# Side-chain swaps in a minibinder against a PTS EIIB domain

A histidine on a β-strand, next in sequence to a cysteine, marks the site addressed here on a PTS EIIB type-1 domain-containing protein from the Terrabacteria group. All structures and effects come from comparing computed models of the interface, and none is measured.

Target sequence: MATKVDYQALSGEIMSRIGGEENVFSVVHCATRLRFVLKDRAKANGDDIKKLPGVITVVESGGQFQVVIGNDVP

Starting minibinder, 92 residues: SLSMTEILRLFMNLMAAIRRIARRHLGPKAAEAGDEPDAAEGGLRLKIELDRDPKTGRNTVTVTLTETKPVPPFVVALARRKIDEFRARAAQ

The two are predicted to dock like this:
């Protein structure tokens, strides 16, 4: 089943679940990962982010909150 | 000026466009980049960085396109064209 990921909605849904723009020092997008450096990690709801369509998983590593996005190429 | 959320949206669209170019011209296997930070799309690696200055609230966006192995020049040109479109939108 091919499901098209709505990147316009996905970016907003991720941002709301990590505490918003004010909680973000930086973000890097490389390959399938968004790597966030957050001010207050406790504001990020990884379990809710994992449930979003298009998100494969969430990893916290190296002082980064990482969101892995599916390889959905239309 | 665009918010971080809006820039991130353009970010994801650019990454998807580069994957489409790689899949079309470099083969389907090339479009399946791994989850590693340095993974390449058929020899093209795109890295997009957004840094927020906590004092001013300004967002700095950096886009880096790297060829990790030989890629036909016309494919690189297609990718650069998409990057130019992104930069123009992000500067609005």
């Amino acid at each position: 089943m091919a499901t098209k990921v709505d990147y316009q909605a996905l970016s907003g849904e991720i941002m709301s679940r990590i505490g918003g723009e004010e909680n973000v020092f930086s973000v890097v997008h490389c390959a399938t990962r968004l790597r966030f450096v957050l001010k207050d990690r406790a504001k990020a709801n990884g379990d809710d982010i994992k449930k979003l369509p298009g998100v494969i998983t969430v990893v916290e590593s190296g002082g980064q909150f990482q969101v892995v996005i599916g390889n959905d190429v239309p | 000026s665009l918010s971080m959320t809006e820039i991130l949206r353009l970010f994801m669209n650019l990454m998807a466009a580069i994957r489409r170019i790689a899949r079309r011209h470099l083969g389907p296997k090339a479009a399946e980049a791994g989850d590693e930070p340095d993974a390449a799309e058929g020899g093209l690696r795109l890295k997009i960085e957004l840094d927020r200055d906590p004092k001013t609230g300004r967002n700095t966006v950096t886009v880096t396109l790297t060829e990790t192995k030989p890629v036909p020049p016309f494919v690189v040109a297609l990718a650069r064209r998409k990057i130019d479109e992104f930069r123009a939108r992000a500067a609005q």

The binder's first helix lays M4, T5, L8 and M12 across target Y7, S11, M15 and V27, while its F11 and M15 reach the histidine, target H29. On the binder's first strand, I48, L50 and R52 form backbone hydrogen bonds with target H29, V27 and F25, respectively. Each round is compared with the baseline, the best design up to that point.

## Round 1: E32T+L46K

With E32T+L46K, the binder is predicted to bind much more weakly, and neither swap is kept. In the baseline, loop residue E32 grazes target N71, and strand residue L46 lies at the fringe of target H29, C30 and A31. The variant cannot be placed reliably on the target, so its contacts are unknown and neither swap can be singled out.

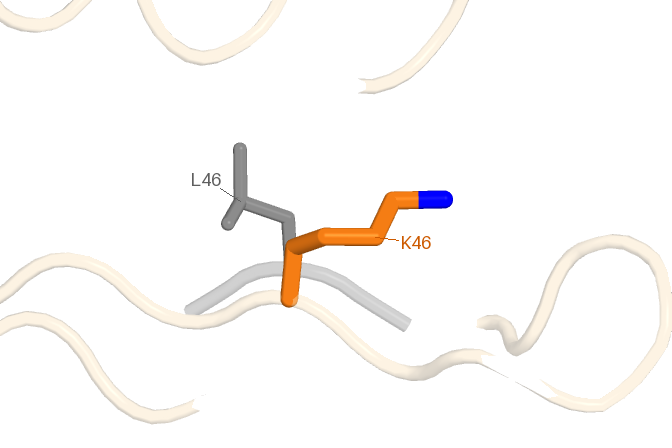
L46K, with no target residue near enough to draw; close-ups show the old side chain in gray, the new one in orange and target residues in blue. The close-ups each come from a single predicted structure, whose polar contacts are dashed; the text counts only contacts that most of the models share.

## Round 2: K47E

Predicted affinity decreases with K47E, so the lysine stays. From the binder's first strand, K47 lies against target V28 and C30, whereas glutamate reaches only C30. Losing the hydrocarbon stem of lysine over V28 may account for the drop, although the reversed charge could also contribute.

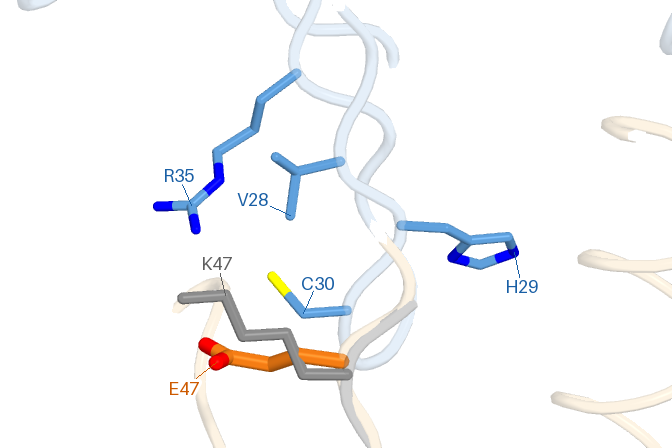
K47E beside target V28, H29, C30 and R35.

## Round 3: P37D

P37D leaves predicted binding essentially unchanged and is not adopted. The loop proline has faint contact with target C30 and R35, and aspartate has equally faint contact with target A31 and T32. Binder M15 also slips off target C30, at no evident net cost.

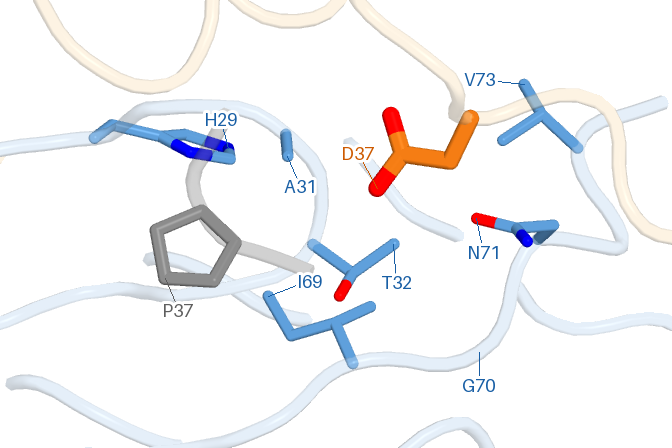
P37D, with the old binder laid onto the new pose, near target H29, A31, T32 and N71.

## Round 4: M4R

M4R is expected to have little effect on affinity, and the baseline stands. Near the start of the first helix, methionine rests on target M15, E21 and V24. Arginine keeps the packing on E21 and hydrogen-bonds to the backbone of target V24 and F25, but binder R52 loses its own backbone bond to F25. These gains and losses appear to cancel.

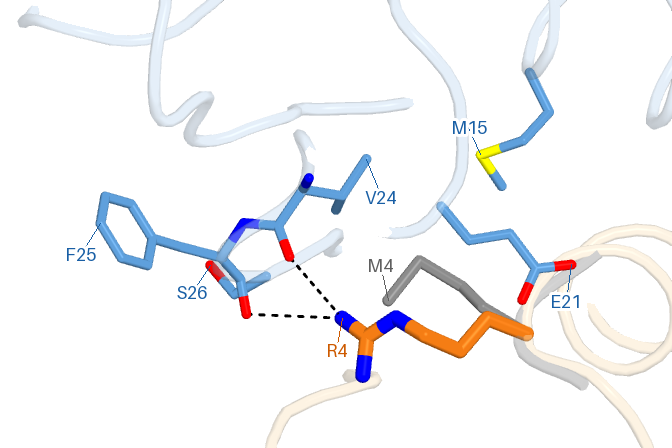
M4R among target M15, E21, V24 and F25.

## Round 5: F11R+R23L

Predicted binding is greatly reduced by F11R+R23L, and the pair is dropped. Both positions lie in the first helix, where F11 leans on target H29 and R23 has no consistent partner. No dependable model of the new complex emerges. Burying a charge beside the histidine could be costly, but that effect cannot be separated from R23L.

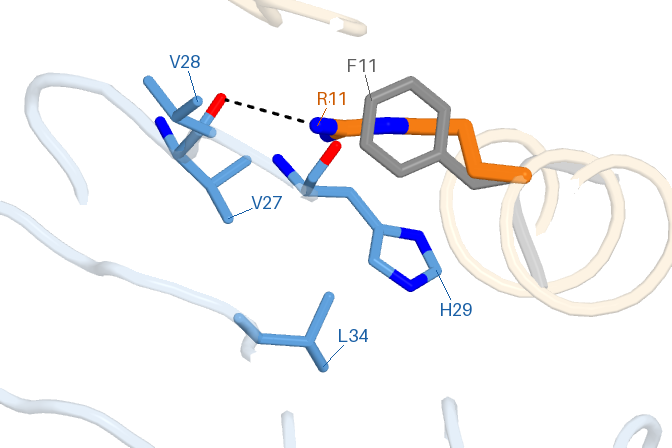
F11R with target V27, V28, H29 and L34.

## Round 6: I48Y

The I48Y variant is inferior by the computed score and is set aside. Tyrosine preserves the strand's backbone bond with target H29 and adds packing against that residue, but binder M15 loses contact with target H29 and C30. The larger ring probably crowds the helix away from the histidine, so the added contact comes at a price.

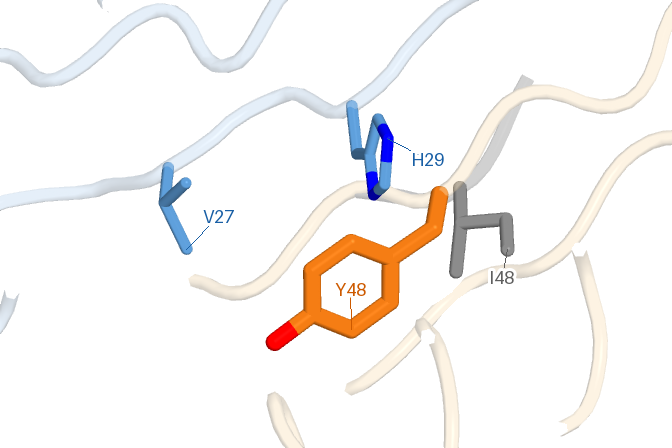
I48Y next to target V27 and H29.

## Round 7: E32N+R45G

Predicted affinity holds roughly steady with E32N+R45G, and the baseline is retained. The loop gives up the marginal contact of E32 with target N71, and the strand gives up that of R45 with target C30. Neither replacement finds a stable partner, which suggests that both contacts are dispensable.

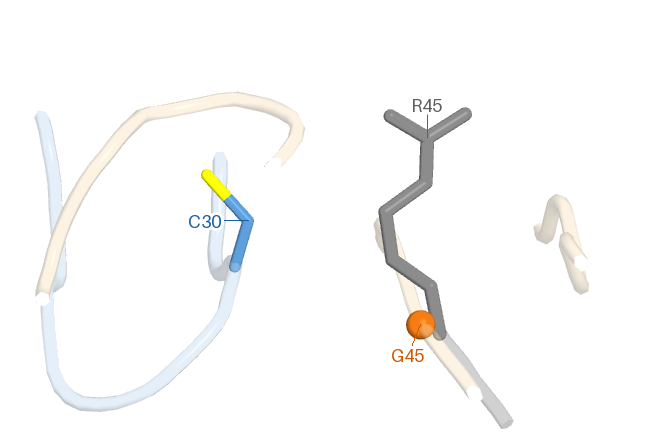
R45G alongside target C30.

## Round 8: L8Y

L8Y is expected to reduce affinity, so leucine remains. From the first helix, it fits into a hydrophobic patch formed by target M15, V27 and F36. Tyrosine meets target H29 instead, and binder T5, M12 and M15 lose contact with target M15, S11 and H29, respectively. The ring seems too large for the patch, disturbing the helix over several turns.

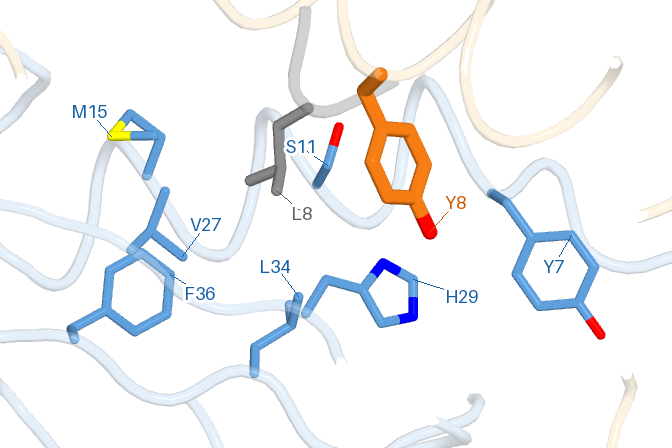
L8Y amid target S11, M15, V27, H29, L34 and F36.

## Round 9: L46F

The binder carrying L46F is predicted to bind more weakly and is not taken further. Leucine only skims target H29, C30 and A31, and phenylalanine skims just the last two. Neighboring binder R45 comes off target C30, but that loss is tolerated in round 7, so the contacts do not explain this result.

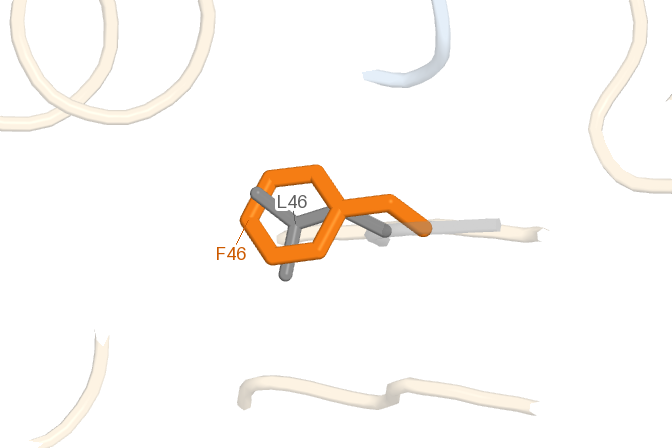
L46F, with no target residue within drawing distance.

## Round 10: A39Q

With A39Q, predicted binding is about the same, and alanine is kept. This loop residue brushes target A31, while glutamine makes no lasting contact. Binder K47 also parts from target C30, again suggesting that some contacts with the cysteine matter little.

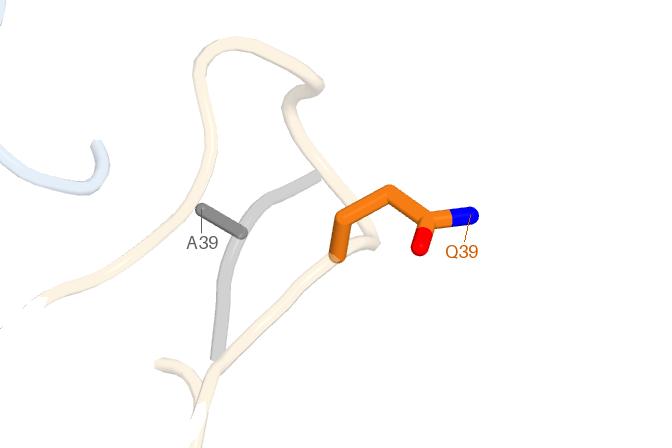
A39Q, with the old binder laid onto the new pose and no target residue close enough to show.

## Round 11: E41Y

Predicted affinity increases greatly with E41Y, which gives the new baseline. The loop glutamate has no regular contact with the target. Tyrosine settles against target A31 and hydrogen-bonds to target N71, while binder R45 leaves target C30. A ring tipped with a hydroxyl plausibly suits these target loops, since it can both cover the small alanine and reach the polar asparagine.

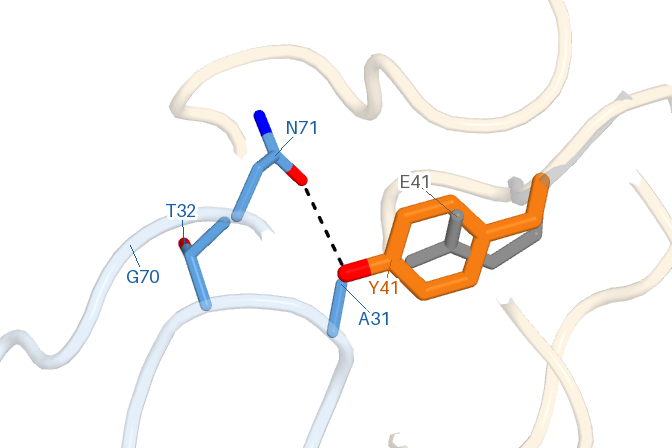
E41Y with target A31, T32, G70 and N71.

## Round 12: M15Q

Swapping the binder's methionine in M15Q makes no clear difference to predicted binding, and the swap is not carried forward. Both side chains extend from the first helix to target H29, C30 and A31. Glutamine adds a hydrogen bond to the H29 backbone, while binder K47 loses touch with target C30. The new bond may only repay the cost of stripping water from the amide.

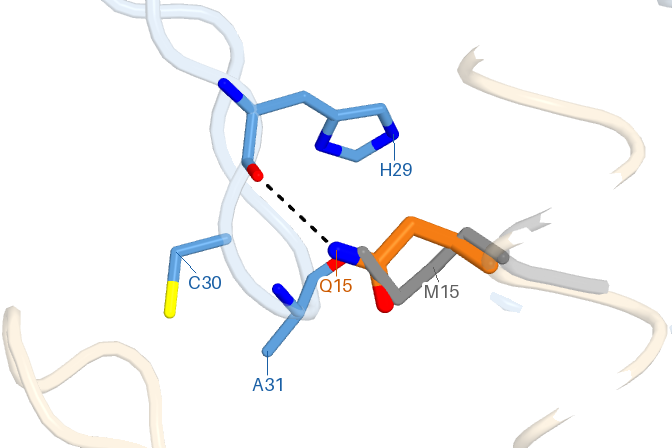
Binder M15Q facing target H29, C30 and A31.

## Round 13: F11M

F11M is expected to enhance affinity and joins E41Y in the baseline. Phenylalanine presses on target H29, whereas methionine makes only light contact with target V27 and H29. The gains appear elsewhere: binder S3 and T5 form hydrogen bonds to target E21, and binder M12 reaches target L34. A slimmer, flexible side chain may let the whole helix seat better.

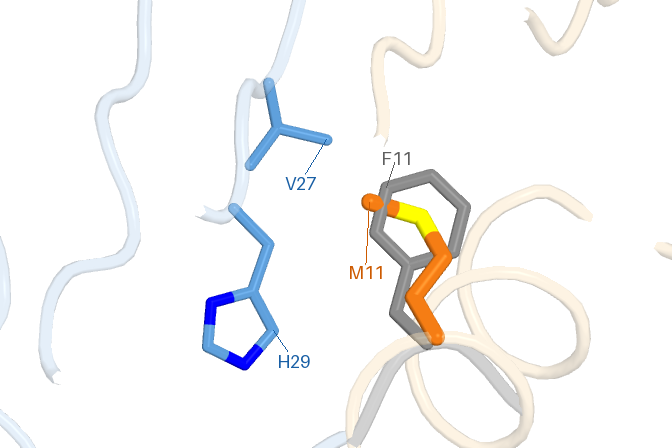
F11M near target V27 and H29.

## Round 14: A16Y

A16Y is level with the baseline by the computed score and is left out. Alanine in the first helix already meets target Y7, and tyrosine extends the contact to target V73. There is apparently room for a ring here, but little reward for one.

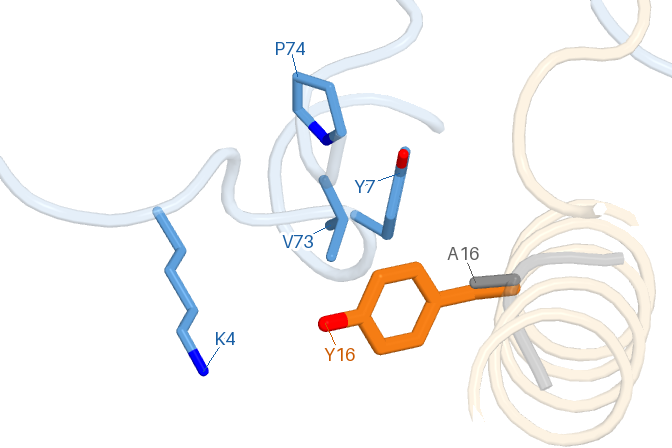
A16Y with target K4, Y7, V73 and P74.

## Round 15: S3K+I48Y

Predicted affinity decreases sharply with S3K+I48Y, and both swaps are discarded. S3, just ahead of the first helix, hydrogen-bonds to target E21, which lysine scarcely reaches despite its complementary charge. Y48 keeps the backbone pairing with target H29 and adds packing and another hydrogen bond there. However, binder T5 loses its bonds to target E21, and binder M12 leaves target L34. I48Y is unfavorable alone in round 6, so it probably contributes, but the share due to S3K is unresolved.

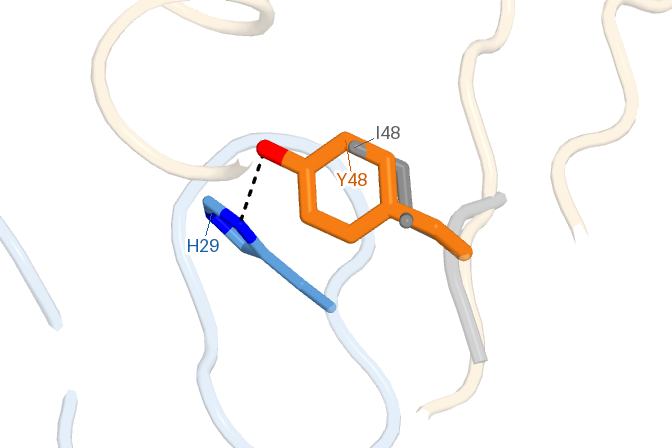
I48Y beside target H29.

## Round 16: P37D

On the current baseline, P37D again leaves predicted binding practically unchanged, so proline stays. Proline now rests against target R35, and aspartate keeps that contact while adding a salt bridge. Competition from water, or a more flexible loop, may offset the attraction.

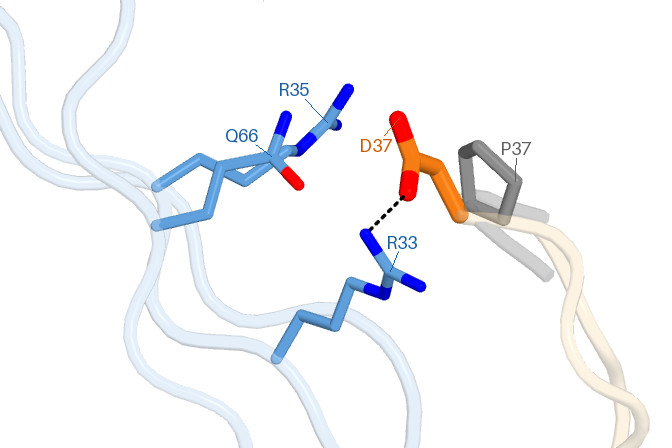
P37D with target R33, R35 and Q66.

## Round 17: R9A+D51V

The R9A+D51V variant is predicted to bind more tightly and becomes the baseline. Alanine in the first helix contacts target Q8, as arginine does, and strand position 51 stays at the margin of target F25 and S26. Elsewhere, binder T5 gains packing and a backbone hydrogen bond with target S11, and binder M11 closes on target H29. Binder S3 and R19 lose hydrogen bonds to target E21 and N71, respectively, and binder M12 leaves target L10. Alanine favors helices and valine favors strands, so either could steady the binder, but neither is tested alone.

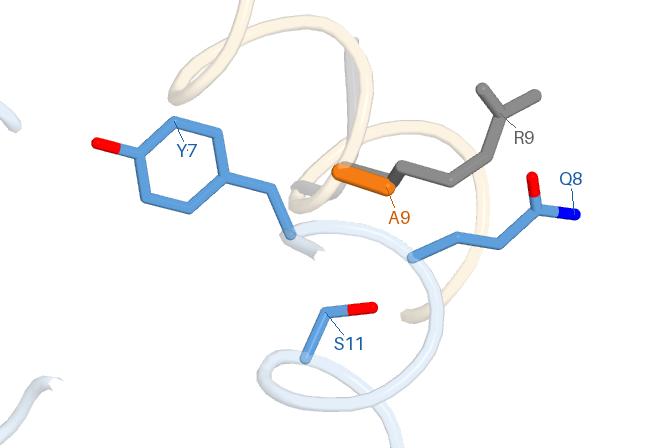
R9A near target Y7, Q8 and S11.

## R9A+F11M+E41Y+D51V

The best design overall carries R9A+F11M+E41Y+D51V. It is predicted to bind much more tightly than the starting design, and its interface is modelled with confidence.

Final sequence: SLSMTEILALMMNLMAAIRRIARRHLGPKAAEAGDEPDAAYGGLRLKIELVRDPKTGRNTVTVTLTETKPVPPFVVALARRKIDEFRARAAQ

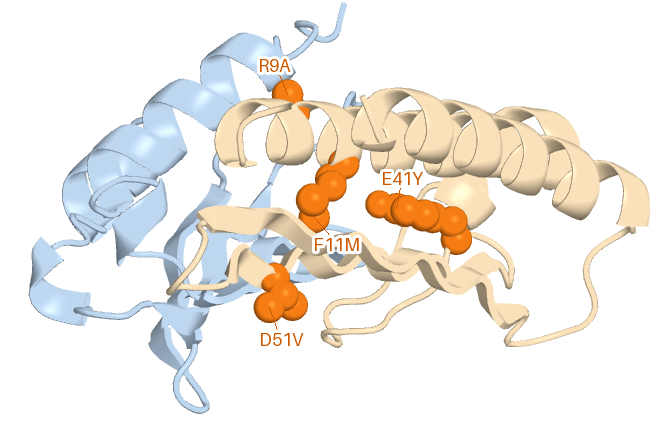
The whole final complex, with the target in pale blue, the binder in pale orange and side chains that differ from the start as orange spheres.

## What this target wants from a binder

The predictions favor a helix seated on the target's hydrophobic face, beside a strand whose I48, L50 and R52 pair with the backbone of target H29, V27 and F25. In the helix, they favor leucine at position 8 against target M15 and V27, and flexible methionine at position 11 beside target H29. Binder M4 and T5 hold target E21, M12 covers target Y7, S11 and L34, and position 15 accepts methionine or glutamine. Lysine is preferred to glutamate at binder position 47, over target V28, and binder A9 and V51 are favored as a pair. The largest predicted gain comes from tyrosine at loop position 41, which still covers target A31 in the final model, although its bond to target N71 does not persist.

The predictions disfavor aromatic rings at binder positions 8, 46 and 48, as well as the paired swaps that put a positive charge at 3, 11 or 46. Added contacts at positions 15, 16 and 37 bring no clear benefit, and extra contact with target H29 appears to be a poor trade when it unsettles the helix.